The target was a DUF2218 domain-containing protein from Roseobacteraceae.

Target sequence: MQLHSTFSTQRGGRYLSALCHHFGRKVEAWCDADTGWVTFPFGRCDLKQDVSGLRLVISATSQADLDRVVQVVTSHLERFAFLEHPELEWNHPAETSPSAMSEPTPHH

Starting nanobody, numbered sequentially along the chain: QVKLQESGGGLVQPGGSLRLSCASSVPISDFFEIGWYRQAPGKQRELVAGIVDRDILLYADSVKGRFTISRDDAKNTVFLQMNSLTTEDTAVYYCNAQDYDFDYDYDYWGQGTQVTVSS

Here is the predicted structure of the unmutated complex.
Amino acid sequence: MQLHSTFSTQRGGRYLSALCHHFGRKVEAWCDADTGWVTFPFGRCDLKQDVSGLRLVISATSQADLDRVVQVVTSHLERFAFLEHPELEWNHPAETSPSAMSEPTPHH
Amino acid sequence: QVKLQESGGGLVQPGGSLRLSCASSVPISDFFEIGWYRQAPGKQRELVAGIVDRDILLYADSVKGRFTISRDDAKNTVFLQMNSLTTEDTAVYYCNAQDYDFDYDYDYWGQGTQVTVSS
């Protein structure tokens, strides 16, 4: 189960680093300048930033755990980005069906 | 157990300065946020200044330009330098720290130190 959110900001790298370093004190986390991830006991957050902002993808195996990752990530990011007054919206992934389109096809 | 101890309050004339200290029994880096709140008689407690994630500084609009929050990690201490004080700054000032993470949310409060601005 996944949700994603995009935060338009010029400070995406700062928030990416803040999230990964903060949670990395207690759980496995990693980041470089543009990407990162955090693995919670109840789910996962993947992060990517560019000039337009910060993209977050969260995943969990249950709705209750998914809601928990949403709450944890949102509350921390909102505090780091307090001066920008963030308003995160979490959405289901777009229906692209990549497994149907990405399966290997035999060459002939 | 986490303990926060404020000091540096007192009586000062308008236009004067004070420096408050908050000594922590644990490293400042253990907290998600640490800072100062104040409460005047009959008013709600309000944020004065805070430090989030080591170096994100927050100030109430009423104190911007007059107050400066800082930290000394070697001494486990946070400071509030208060300049250009007015009678509106009279209050009990509390040190507050939040040890906030994905599996807990603890608030810690000091006992407060009185600041009185009067002639």

All structures and binding effects described here were predicted by computation, and none was measured.

The first trial put leucine in place of Tyr104 in the binder's CDR3, and the variant was expected to be a far weaker binder than the starting design, which remained the template. Tyr104 had rested against target Lys26, and with leucine no reliable binding mode emerged. Leucine may have been a poor substitute for a polar ring beside that lysine.

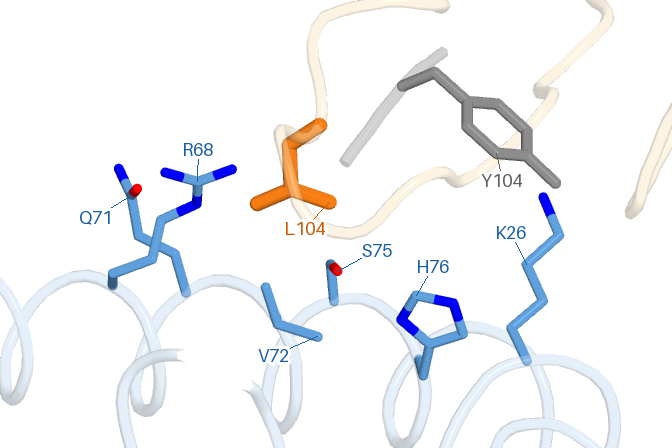
Leucine (orange) in place of Tyr104 (gray), with target residues including Lys26 and Val72 in blue. Only one of the repeated predictions is pictured each time, with dashes for its possible hydrogen bonds; only those that persist from model to model count as bonds in the text.

Valine in place of Ile56 in CDR2, together with leucine in place of Phe102 in CDR3, was also expected to give a far weaker binder. Ile56 had touched target Arg14 and Phe80, while Phe102 had occupied a hydrophobic patch of target Val27, Phe40, Pro41, Phe42 and Val72. The variant could not be placed with confidence and was dropped. Either smaller side chain might have left a gap.

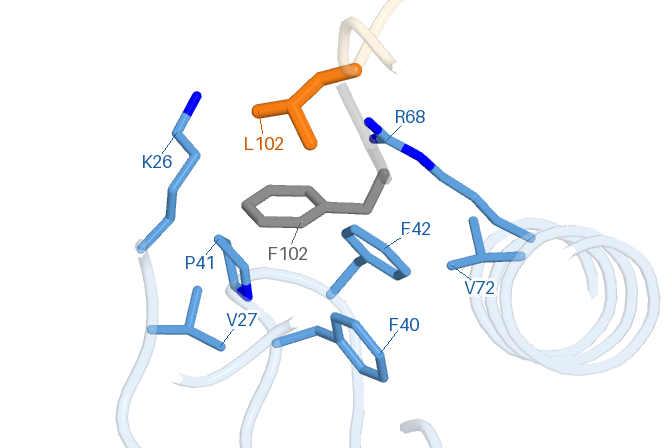
Leucine in place of Phe102, laid onto the earlier pose near target Val27, Phe40, Pro41 and Phe42.

The third trial combined phenylalanine in place of Tyr100 with glycine in place of Phe102, both in CDR3, and predicted binding was about unchanged. The pose, however, was different. Tyr100 had hydrogen-bonded to target His22 and Ser75, whereas Phe100 lay against target His22, His76, Arg79 and Phe80, and Gly102 formed a backbone hydrogen bond with that arginine. This rearrangement may have offset the missing ring at 102. The template was retained.

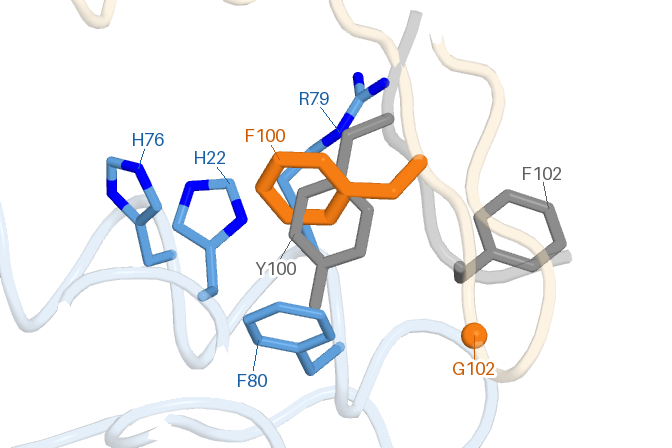
Phenylalanine in place of Tyr100 and glycine in place of Phe102 near target His22, His76, Arg79 and Phe80, with the old binder laid onto the new pose.

With isoleucine in place of Leu58 in CDR2 and tyrosine in place of Phe102, the design was expected to be a stronger binder and became the template. Ile58 preserved the contact with target Phe82. Tyr102 covered the same hydrophobic patch as before and also reached target Lys26. A ring with a polar tip plausibly suited a patch edged by lysine, although neither mutation was tested alone.

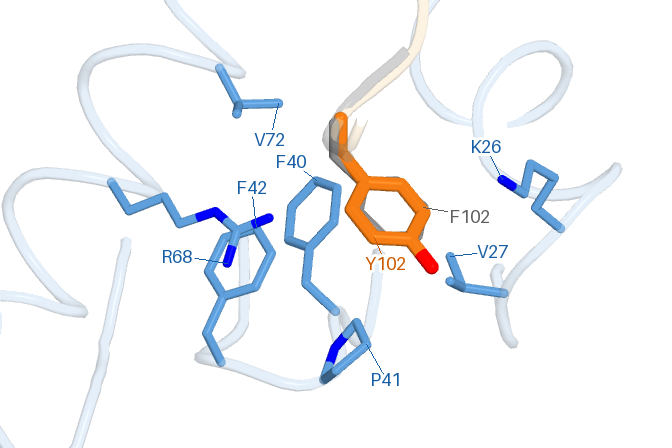
Tyrosine in place of Phe102, beside target Lys26, Val27, Phe40, Pro41 and Phe42.

Methionine in place of Phe32 in CDR1 and asparagine in place of Ile56 came next, and a much weaker binder was expected. Phe32 had nestled among target His22, His76, Arg79 and Phe80. The variant had no dependable pose and was discarded. Losing that flat ring, or bringing a polar amide beside target Phe80, could each have been costly.

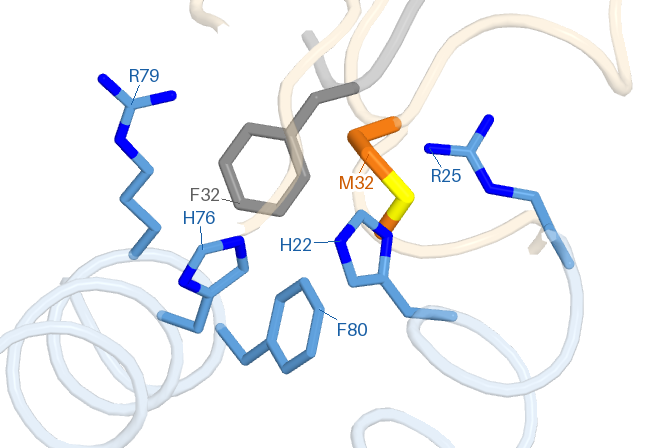
Methionine in place of Phe32, among target His22, His76, Arg79 and Phe80.

The sixth trial put glutamate in place of both Ile56 and CDR3's Asp101. This was expected to be a far weaker binder and was set aside. Asp101 had only grazed target His22, Phe23, Lys26 and His76, so a charge at 56, next to target Phe80, seemed the likelier cause, but no trustworthy pose was available to confirm it.

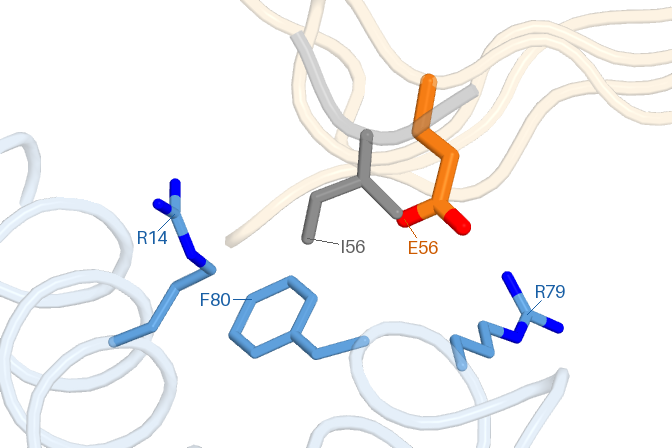
Glutamate in place of Ile56, near target Arg14, Arg79 and Phe80.

Serine in place of Tyr100 was expected to make neither a stronger nor a weaker binder, so the template stood. Serine gave up the contacts with target Ser75 but kept the backbone hydrogen bond to target His22, added one to target Arg25, and hydrogen-bonded to target His76. These polar contacts apparently compensated for the ring.

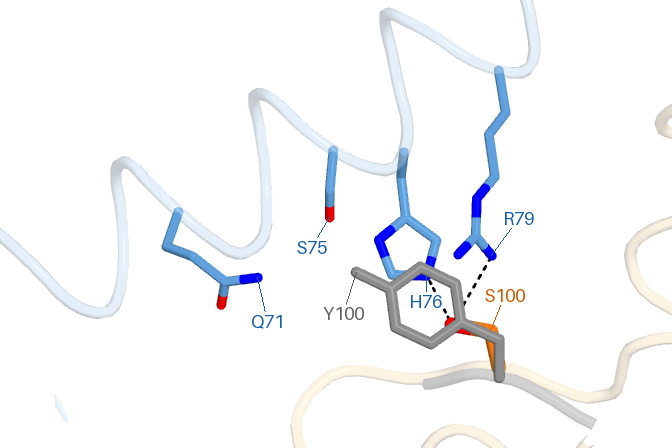
Serine in place of Tyr100, near target Ser75 and His76.

Tryptophan in place of Phe32, paired with threonine in place of Asp55 in CDR2, was expected to yield a far weaker binder and was not kept. Asp55 had formed a salt bridge with target Arg14, which neutral threonine could not reproduce, and tryptophan may have been too bulky for its site. With the pose uncertain and both mutations present, the effects could not be separated.

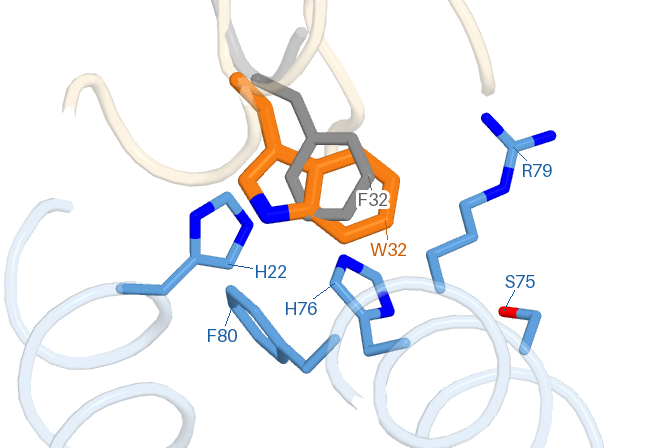
Tryptophan in place of Phe32, among target His22, His76, Arg79 and Phe80.

The ninth trial joined phenylalanine in place of Ile56 to serine in place of Tyr100. The result was expected to be a stronger binder, and both mutations were carried forward. Phe56 retained target Arg14 and Phe80 and extended to target Tyr15 and Ala18, while Ser100 hydrogen-bonded to target His22 and His76. Binder Leu47 and Tyr102 gained contacts with target Phe82 and Phe23, respectively, although binder Asp53 lost its salt bridge to target Arg14. Because serine alone had been neutral, the gain probably came from the larger ring at 56, alone or in concert with it.

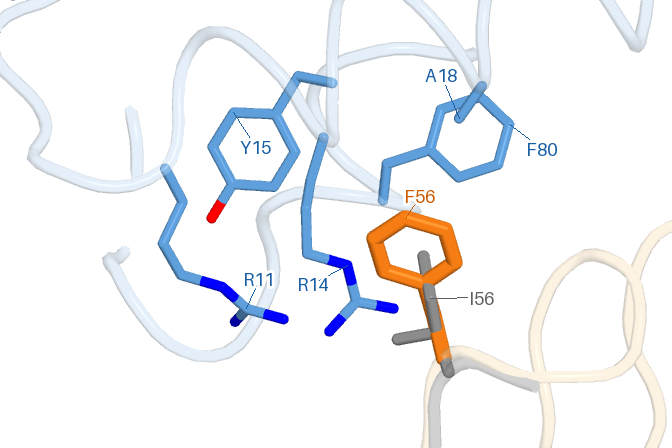
Phenylalanine in place of Ile56, beside target Arg14, Tyr15, Ala18 and Phe80.

Tyrosine in place of Asp101 and valine in place of Tyr102 were expected to produce a much weaker binder, leaving the template unchanged. Asp101 had by then formed a salt bridge with target Arg25 and leaned on target Lys26, and Tyr102 had spanned the hydrophobic patch. No convincing pose remained, perhaps because the charge was gone or because valine was too short to cover the patch.

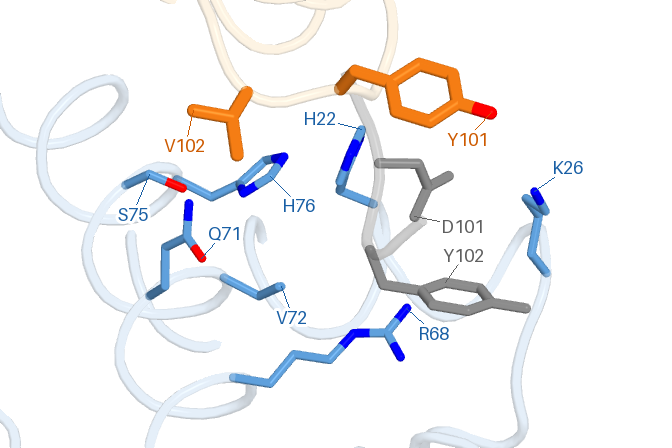
Tyrosine in place of Asp101 and valine in place of Tyr102, laid onto the earlier pose near target His22, Lys26 and Val72.

With glycine in place of Tyr59 in CDR2, the variant was expected to be a stronger binder and became the template. Both residues merely brushed target Phe82 and Leu83, and binder Ile58 lost a contact with the latter. The contacts did not explain the improvement.

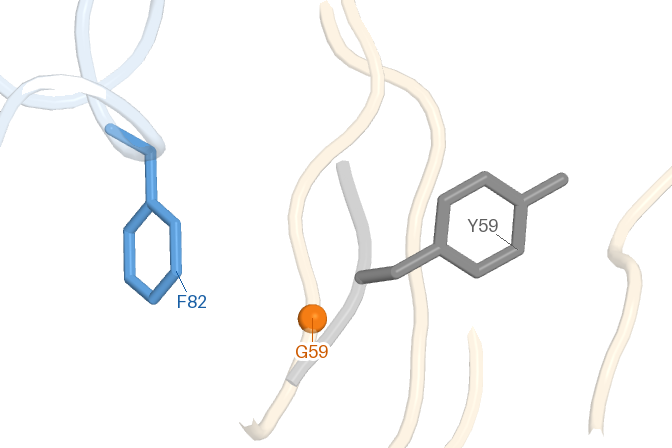
Glycine in place of Tyr59, near target Phe82.

The twelfth trial introduced asparagine in place of Arg54 and isoleucine in place of Leu57, both in CDR2. A comparable binder was expected, and neither was adopted. Position 54 had no lasting contact before or after, and position 57 only skimmed target Leu83. A salt bridge gained between binder Asp101 and target Arg25 brought no evident benefit.

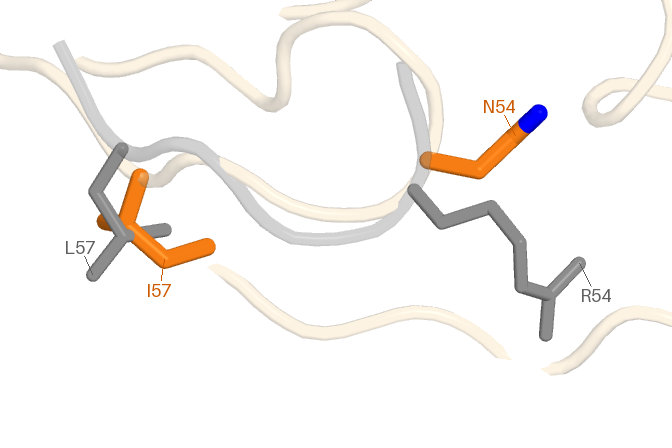
Asparagine in place of Arg54 and isoleucine in place of Leu57, with no target residue close enough to draw.

Glutamate in place of Asp99 and threonine in place of Tyr104, both in CDR3, were expected to make a stronger binder and entered the template. Neither residue at 99 engaged the target steadily. Tyr104 had retained only a marginal contact with target Lys26, whereas Thr104 hydrogen-bonded to it. That bond, which a leucine side chain could not offer, was a plausible reason for the gain, though threonine was never tested alone.

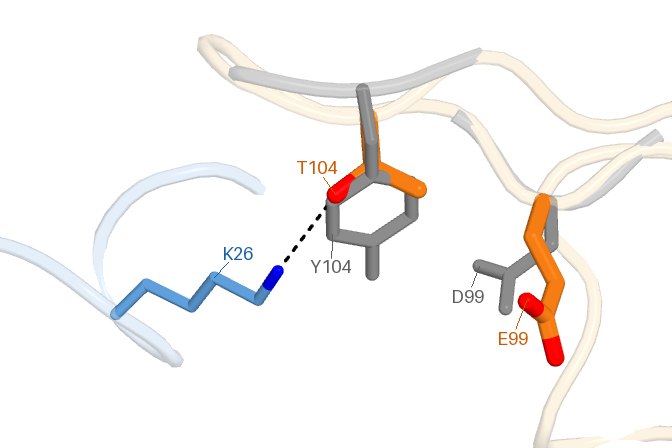
Glutamate in place of Asp99 and threonine in place of Tyr104, with target Lys26.

Asparagine in place of Glu33 in CDR1 was then combined with isoleucine in place of Val52 in CDR2. The variant was expected to be a weaker binder and was rejected. Ile52 lay against target Arg79 and Phe80 as valine had, but Asn33 scarcely reached the arginine with which Glu33 had formed a salt bridge. Binder Thr104 also lost its bond to target Lys26. These losses probably outweighed a regained contact between binder Ile58 and target Leu83.

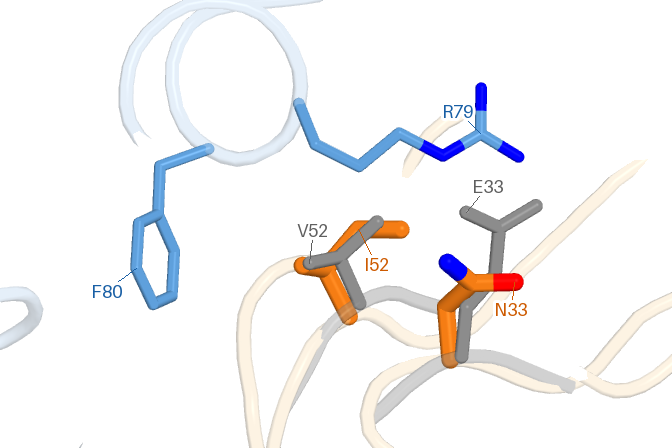
Asparagine in place of Glu33 and isoleucine in place of Val52, near target Arg79 and Phe80.

Glutamate in place of Tyr102 was expected, by itself, to give a far weaker binder, and tyrosine was kept. The ring had lain across target Lys26, Val27, Phe40, Pro41 and Phe42, whereas the variant found no reliable pose. A carboxylate was presumably too costly to bury on this largely nonpolar surface, despite the nearby lysine.

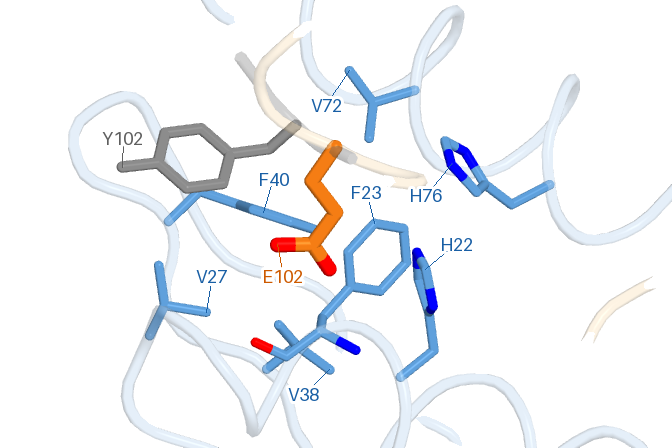
Glutamate in place of Tyr102, laid onto the earlier pose near target Phe23, Val27, Phe40 and Val72.

The sixteenth trial put tyrosine back in place of Gly59 and methionine in place of Tyr102, and a far weaker binder was expected. Tyr59 only grazed target Leu83, and Met102 exchanged the ring's contacts for a faint one with target Val72. Binder Asp55, Ile58 and Ser100 lost their respective interactions with target Arg14, Phe82 and His22, while binder Leu47 and Asp53 picked up target Leu83 and His22. Since earlier templates had tolerated Tyr59, methionine was the likelier source of this disruption. Neither mutation was kept.

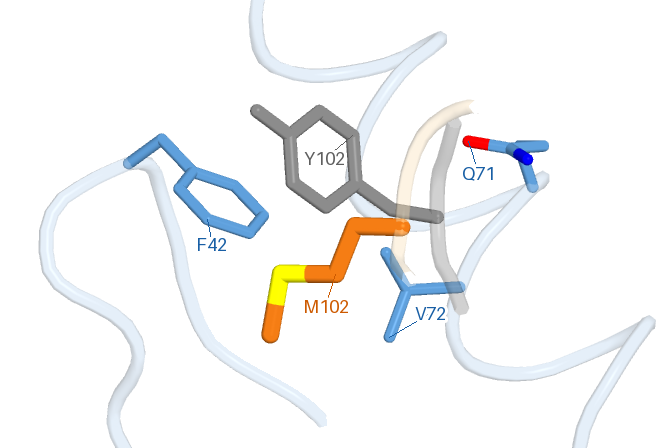
Methionine in place of Tyr102 near target Phe42, Gln71 and Val72, with the old binder laid onto the new pose.

The best design was therefore that of the thirteenth trial, carrying Phe56, Ile58, Gly59, Glu99, Ser100, Tyr102 and Thr104. It was expected to be a far stronger binder than the starting nanobody, and its interface was modelled with confidence.

Final sequence: QVKLQESGGGLVQPGGSLRLSCASSVPISDFFEIGWYRQAPGKQRELVAGIVDRDFLIGADSVKGRFTISRDDAKNTVFLQMNSLTTEDTAVYYCNAQESDYDTDYDYWGQGTQVTVSS

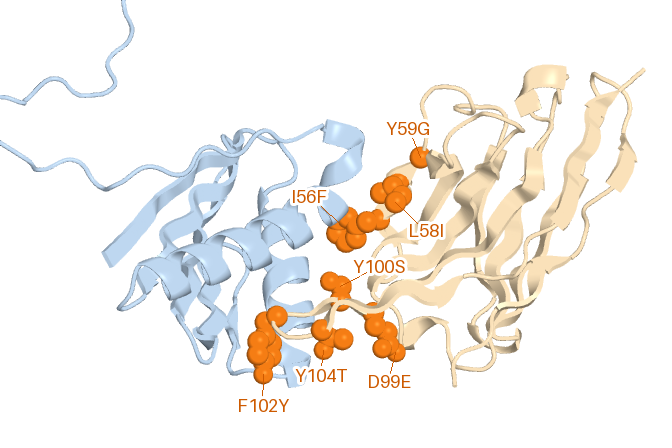
The final complex, with the target pale blue, the binder pale orange and side chains differing from the start as orange spheres.

Overall, the predictions favored aromatic side chains at three binder positions: Tyr102 on the target patch around Val27, Phe40 and Phe42; Phe56 against target Tyr15, Ala18 and Phe80; and Phe32 among target His22, His76 and Phe80. Aliphatic Val52, Leu47 and Ile58 completed the cover of target Phe80 and Phe82. Acidic Glu33, Asp55 and Asp103 paired with target Arg79, Arg14 and Lys26, respectively. Small hydroxyl-bearing residues suited positions 100 and 104, and glycine was preferred to tyrosine at 59.

The predictions argued most directly against glutamate at 102 and leucine at 104. Less certainly, because the mutations came in pairs, they disfavored aliphatic residues at 102, smaller or polar residues at 56, replacement of Phe32, and removal of the acids at 33, 55 and 101. Predicted binding survived the loss of the ring at 102 only once, in a different pose and without any gain.